# A nanobody against the helical face of a snail profilin

A tyrosine on one helix of this profilin lies at the heart of the site, within reach of two of the nanobody's binding loops. The target is an actin-binding protein from Caenogastropoda, and the sequence shown may be just one domain.

Target: MNGQKSLHPHASPRERSGEAETGGSTSGRTSQWSDYIHVLLDRGHASRCAIYSKRGQQWAASGPDFAVGKKQFRAIMQGFQDAAELRCVGLQLADVSFTLTRLANRNCMMIGRCAATGSGCIIYKCRRCVVIATHEDAVQPGACFSGMEKLGDFLVDRGY

Starting nanobody: QVQLQESGGGLVQAGGSLTLSCAVSGLAEFFVVRGWFRQAPGKEREFVAAIRTFSGSTYYTDSVKGRFTISRDNAKNTVFLQMNSLKPEDTAVYYCAASYRLGEELHLDSSGVSYWGQGTQVTVSS

The predicted pose of the binder on its target:
């Protein structure tokens, strides 16, 4: 335990930016990645959201059950270059299988849909990270897309 | 363009109360920390209080703990500072602050602030 809890809040001018966290947090240090998934969650534009490094390390997630395995994450990253495999086998995000319906935003965004439940997913490939969100069928697909586009563009503008 | 506007400052007797508010225009949805600093004449600007936008976790400098309460209304992009049991030592210009800080440890010294308000004067008379 570092002494950060004894001072409120303590000045620490520089910390390593973009450091990934996999379900745990260091005491006295706060990742702001969890704040950014809440941009979509608190507005109801997404039901689950996570941010990964481009190598598949989870930086933040809406919950422990929203995880993308290494094999699926690699398929997603390859799909931004060539979507043929994903169009054939689909996208498995946690407990839901989605059909890839299109790429958008100069191939920086993937859009998928689960016909069985009506839910959807949006994946945004940033410069240093990947944002993944799902939404229920009651959410306008455009709301999640627009929210993800804003968040992804914001992260890219900040070098992520 | 992002602008922060404070309100609620003024003159109050020692022991009294004031509520400061800070409204934000522009791309407020990505501020992850909001807070208040103050600057008394001849002194450096100092941290007073902060709140994390989404978790609601709050932080206070020791001299205001138990007397000041920071809160937020995310729907209105507004942060409040309730100041009770005011003392003459609380006299200062109070500045609203907001930060986009990505990937860095939460800290609220002046170097980590992305945007400042114009300031509102709080004067506590004895």
């Amino acid at each position: 335990m570092n002494g950060q809890k004894s001072l409120h809040p303590h000045a620490s001018p520089r910390e390593r930016s973009g450091e990934a966290e996999t379900g745990g947090s260091t005491s006295g240090r706060t990742s702001q990645w969890s704040d950014y998934i809440h941009v979509l969650l608190d507005r109801g534009h997404a039901s689950r959201c996570a941010i990964y490094s481009k190598r598949g390390q989870q930086w933040a997630a809406s919950g422990p059950d929203f995880a993308v395995g290494k094999k699926q994450f690699r398929a997603i990253m390859q799909g931004f270059q060539d979507a043929a495999e994903l169009r054939c086998v689909g996208l498995q995000l946690a407990d839901v299988s989605f059909t890839l319906t299109r790429l958008a935003n100069r191939n920086c965004m993937m859009i998928g849909r689960c016909a069985a439940t009506g839910s959807g997913c949006i994946i945004y490939k940033c410069r240093r990270c990947v944002v993944i969100a799902t939404h229920e069928d009651a959410v306008q697909p455009g709301a999640c897309f627009s929210g993800m586009e804003k968040l992804g563009d914001f992260l890219v503008d900040r070098g992520y | 363009q992002v602008q922060l506007q404070e309100s609620g400052g003024g003159l109050v007797q020692a022991g009294g109360s004031l509520t400061l508010s800070c409204a934000v225009s522009g791309l407020a949805e990505f501020f992850v920390v909001r807070g208040w600093f103050r600057q008394a004449p001849g002194k450096e600007r100092e941290f007073v209080a902060a709140i994390r936008t989404f978790s609601g976790s709050t932080y206070y400098t020791d001299s205001v703990k138990g007397r000041f309460t920071i809160s937020r209304d995310n729907a209105k992009n507004t942060v409040f500072l309730q100041m009770n049991s005011l003392k003459p030592e609380d006299t200062a210009v109070y500045y609203c602050a907001a930060s986009y800080r990505l990937g860095e440890e939460l800290h609220l010294d002046s170097s980590g602030v992305s945007y400042w308000g114009q300031g509102t004067q709080v004067t506590v008379s004895s």

Numbering runs sequentially along each chain, with no antibody scheme. Every structure and outcome here is a computational prediction, not an assay result.

That tyrosine, target Y36, initially hydrogen-bonds through backbone contacts with binder F30 in CDR1 and Y100 in CDR3. Binder L102 lies against target W33, Y36, L155 and Y160, while binder E29 and R52 form salt bridges with target R43 and D35, respectively. Each variant is built on and compared with the best design so far, the template.

## CDR3 beside the target's aromatic residues

The Y100->V variant, modelled in complex with the target, is seemingly a weaker binder. The binder's tyrosine rests against target F154 and R158, whereas valine yields no reliable pose. A short, branched side chain probably cannot replace the ring's broad surface.

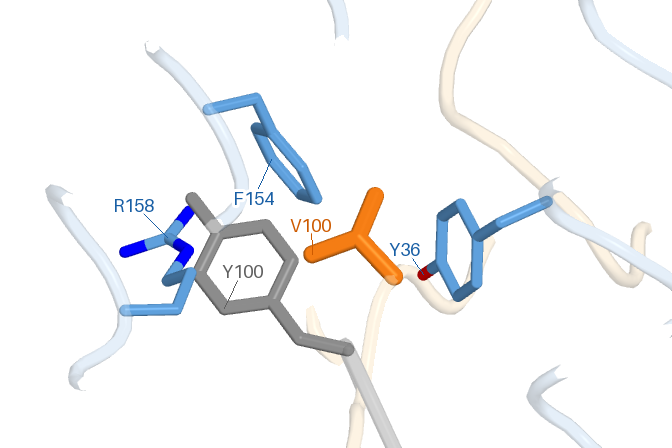
Y100->V near target Y36, F154 and R158, with the old side chain gray, the new one orange and target residues blue. These views use one predicted model apiece and draw its polar contacts as dashes; the text follows the consensus of the predictions, so the two can differ.

G103->R is likely a setback. This CDR3 glycine only grazes target Q32 and W33, and with arginine the complex cannot be modelled confidently. The loop may need glycine's small size or backbone freedom.

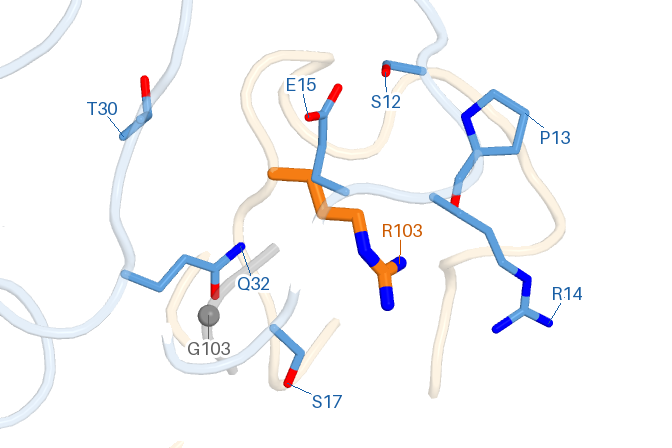
G103->R laid onto the earlier pose, with target residues including R14, E15, T30 and Q32.

## CDR2 along the helix

Versus the template, F54->Y is predicted to bind better. The CDR2 ring keeps its contacts with target D35, H38 and V39 and now also reaches D42. A hydroxyl plausibly suits this acidic edge, although no hydrogen bond from it appears. The pose shifts, and binder E104 gains a backbone hydrogen bond to target Q32. Y54 joins the template.

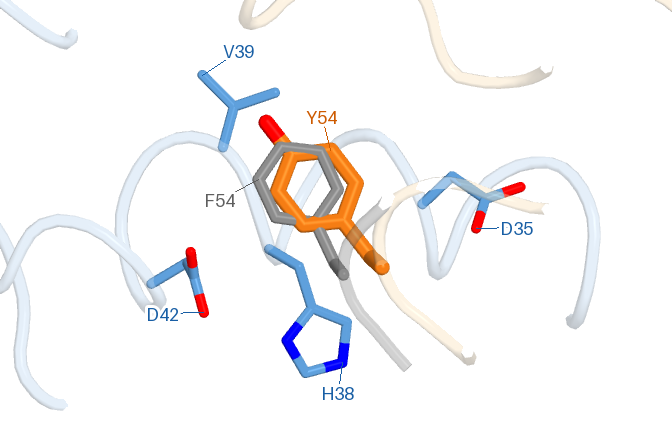
F54->Y beside target D35, H38, V39 and D42.

## Along the CDR3 loop

The modelled E104->G variant is seemingly no different as a binder. The pose adjusts, and the backbone bond to target Q32 gives way to a glancing touch, which suggests that this bond contributes little. The template keeps E104.

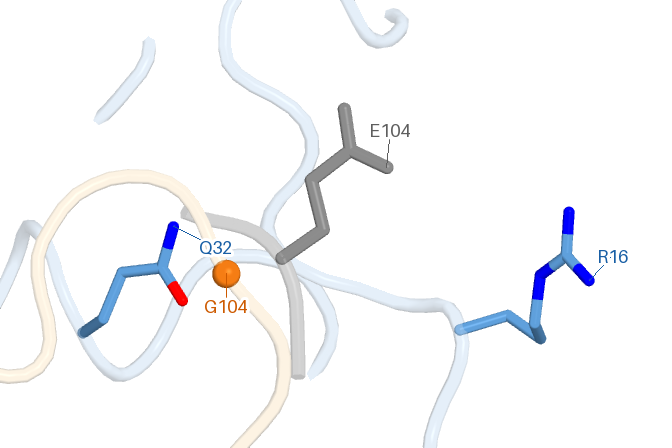
E104->G with target R16 and Q32.

E105->S + G112->E is likely a step back. Binder position 105 loses its faint contact with target Q32, position 112 has no lasting contact before or after, and the nanobody docks differently. These contacts do not explain the loss, and neither mutation can be singled out.

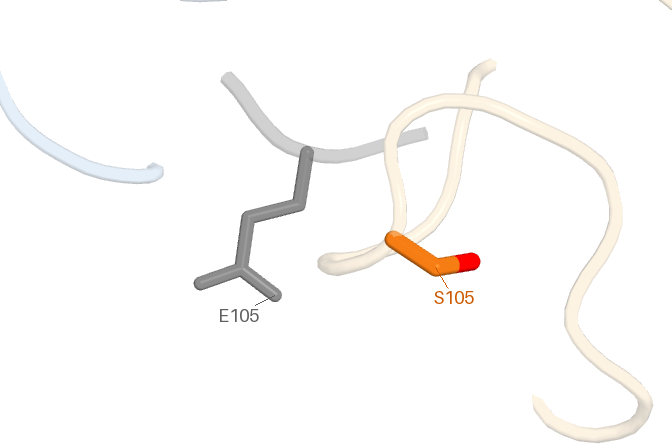
E105->S, with the old binder laid onto the new pose and no target residue close enough to draw.

Against the template, Y100->F + R101->K is expected to bind better. Binder F100 retains the backbone bond to target Y36 and the packing against F154 and R158, but gives up a hydrogen bond that the tyrosine makes to R158 in this template. Binder R101 has no persistent contact here, and in the shifted pose K101 just brushes target Q32. The pair is carried forward, though this comparison cannot divide the credit.

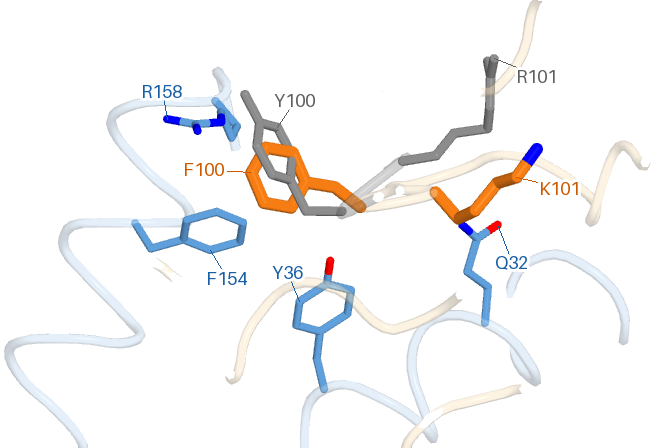
Y100->F + R101->K with target Q32, Y36, F154 and R158.

## The rings of CDR1 and CDR2

The F30->E + Y54->P variant is, in the model, a much weaker binder. Binder F30 spans two target helices, touching Y36, V39, K150, L151 and F154, while Y54 covers H38, V39 and D42. With both replaced, no convincing pose emerges. Glutamate puts a charge on a largely nonpolar patch, and proline removes a ring while constraining CDR2; either could be responsible.

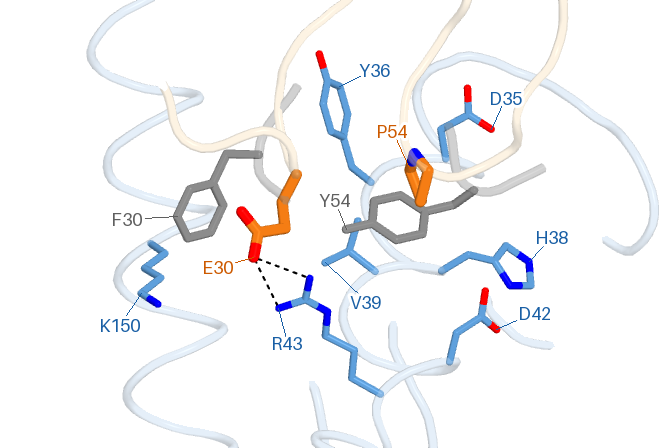
F30->E + Y54->P with target residues including Y36, H38, V39, D42 and K150.

## CDR3 near target R158 and Q32

F100->Y is likely a setback. The restored tyrosine makes the same contacts as phenylalanine with target Y36, F154 and R158, and the pose shifts to let binder N77 hydrogen-bond to target R43. Because K101 is unchanged, this isolates a preference for F100. The contacts offer no clear reason, though the hydroxyl may cost more to desolvate than it returns.

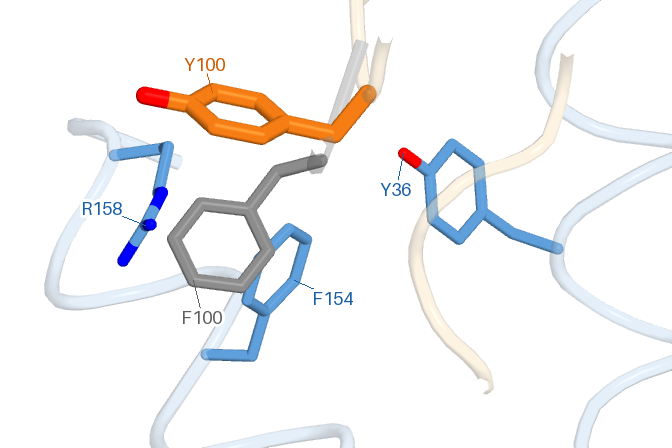
F100->Y with target Y36, F154 and R158.

Versus the template, K101->E is predicted to bind better. Both side chains merely skim target Q32, and the pose shifts. Reversing the charge might suit a site bearing K150 and R158, or alter how CDR3 sits, but no new salt bridge from this residue supports an explanation. E101 enters the template.

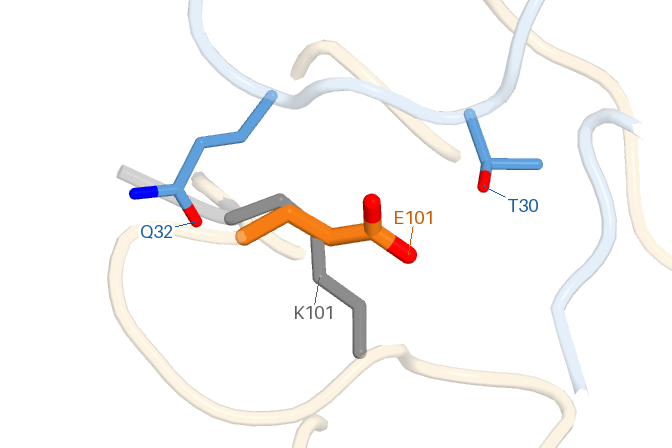
K101->E near target T30 and Q32, with the old binder laid onto the new pose.

## The tip of CDR3 and its return strand

Modelled with the target, the G103->P variant is seemingly a far weaker binder. The glycine's light touch on target Q32 disappears, and the nanobody adopts another pose. Since arginine also fares poorly here, the loop probably needs a compactness or backbone geometry that glycine allows.

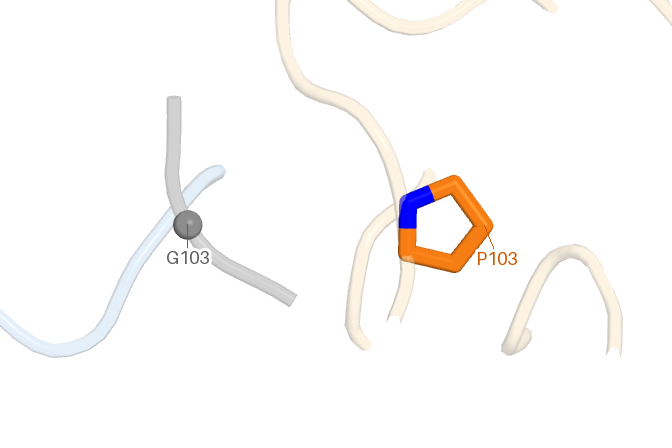
G103->P, with the old binder laid onto the new pose and no target residue within drawing range.

L102->W is likely a major setback. The binder's leucine nestles among target W33, Y36, F154, R158 and Y160. Tryptophan loses all of these and only brushes S31 and Q32 in a different docking arrangement. The indole is presumably too bulky for this pocket.

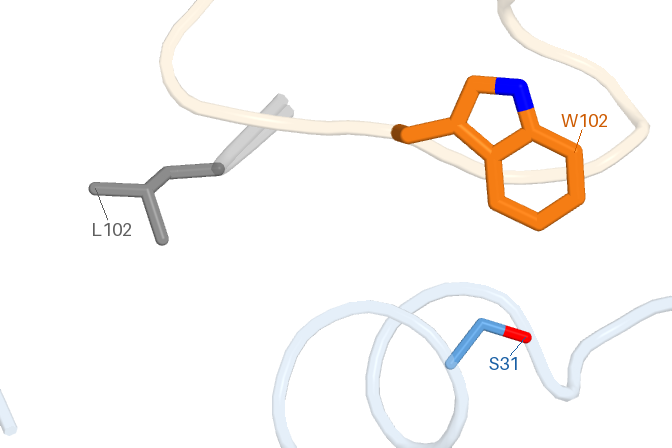
L102->W near target S31, with the old binder laid onto the new pose.

Compared with the template, G103->P + E104->G is expected to bind worse. Binder P103 now leans on target W33, and G104 grazes Q32, where E104 has no stable contact in this template. The pose only shifts, and the loss is milder than with proline alone, so a neighbouring glycine may restore some flexibility.

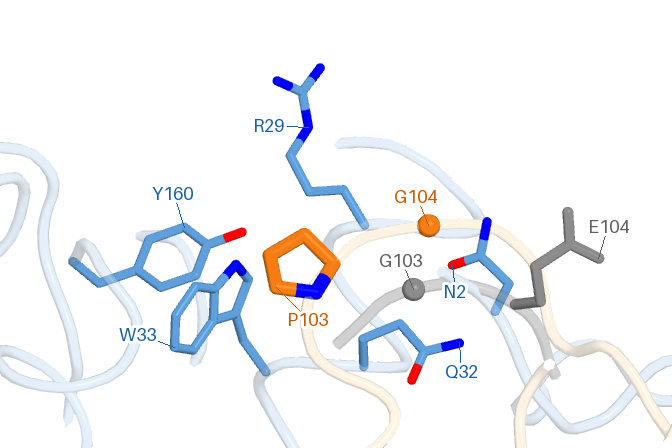
G103->P + E104->G with target residues including Q32, W33 and Y160, the old binder laid onto the new pose.

The G103->P + G112->E variant looks a much weaker binder in the model. The nanobody docks differently, position 103 loses its touch on target Q32, and position 112 remains without steady contact. Proline alone does comparable damage, so this says little about the glutamate.

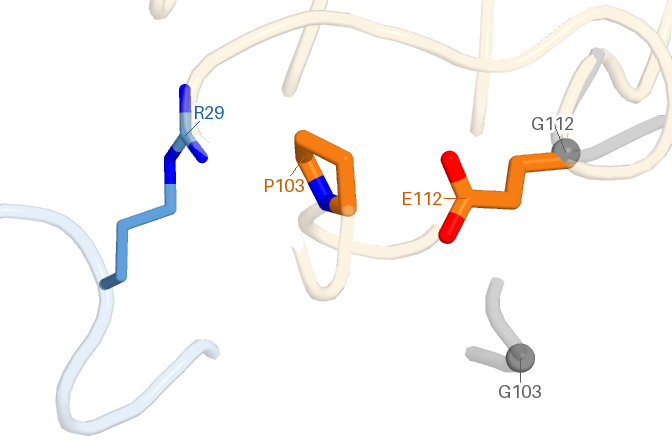
G103->P + G112->E with target R29, the old binder laid onto the new pose.

G112->E on its own is likely a large step back. Neither side chain engages the target consistently, yet the pose changes, so the cause is probably indirect, perhaps in the fold of CDR3. This mutation may also account for the earlier loss alongside E105->S, although that template was different.

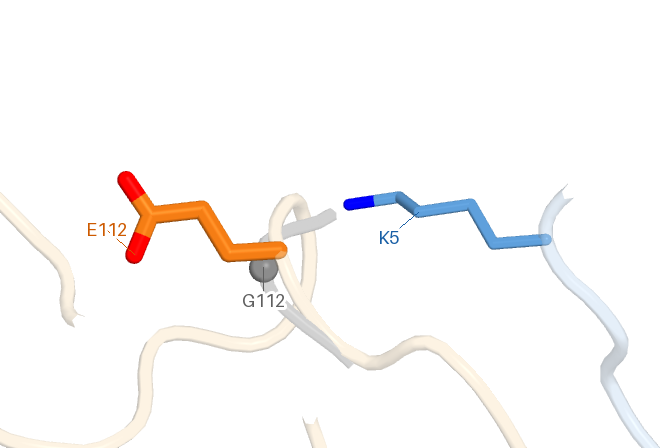
G112->E with target K5, the old binder laid onto the new pose.

Versus the template, L102->F is predicted to bind far worse. Leucine's packing against target W33, Y36, F154, R158 and Y160 is replaced by a passing contact with Q32 in another pose. Both aromatic replacements end up outside the pocket, suggesting that it selects for shape as well as hydrophobicity.

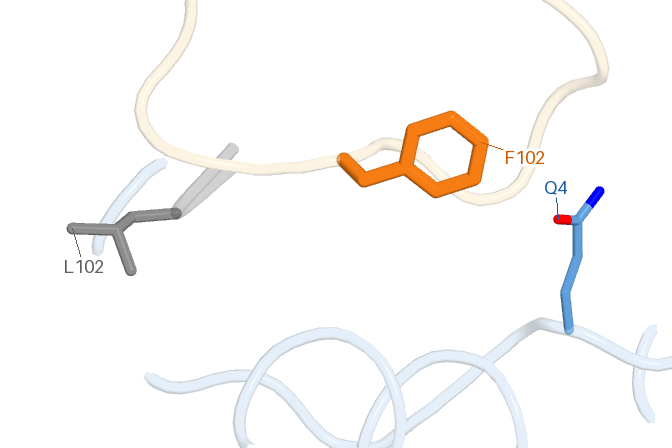
L102->F with target Q4, the old binder laid onto the new pose.

## The whole interface

The best design carries F54->Y + Y100->F + R101->E, the last reached by way of lysine. It is predicted to bind far better than the starting nanobody, with moderate confidence in the modelled interface.

Final nanobody: QVQLQESGGGLVQAGGSLTLSCAVSGLAEFFVVRGWFRQAPGKEREFVAAIRTYSGSTYYTDSVKGRFTISRDNAKNTVFLQMNSLKPEDTAVYYCAASFELGEELHLDSSGVSYWGQGTQVTVSS

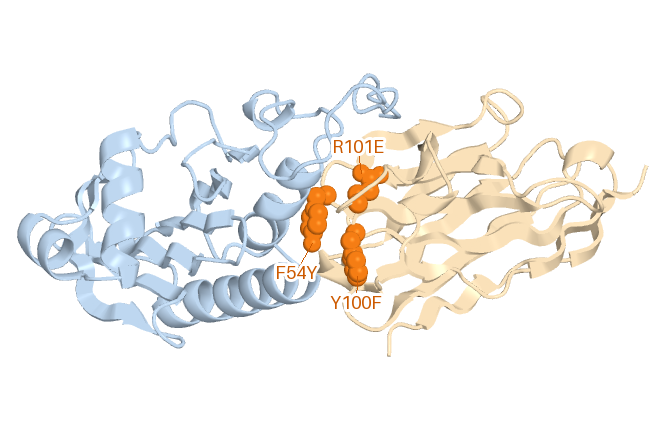
The final complex, with the target pale blue, the binder pale orange and side chains that differ from the start as orange spheres.

The predictions favor a binder that surrounds target Y36 with nonpolar side chains. Binder F30 bridges the two helices, though it is never mutated alone. Position 100 wants a ring against target F154 and R158, preferably phenylalanine, and position 102 wants leucine in the pocket by target W33 and Y160.

At the rim, the models prefer tyrosine at binder position 54, reaching target D42, and glutamate over lysine at 101. Binder R52 pairs with target D35 and E29 now pairs with K150, but neither salt bridge is tested. Binder E104 appears dispensable.

The predictions argue against valine at binder position 100, aromatic rings at 102, and replacing F30 and Y54 together with glutamate and proline. They also favor keeping binder G103 and G112, which scarcely meet the target but probably let CDR3 hold its shape.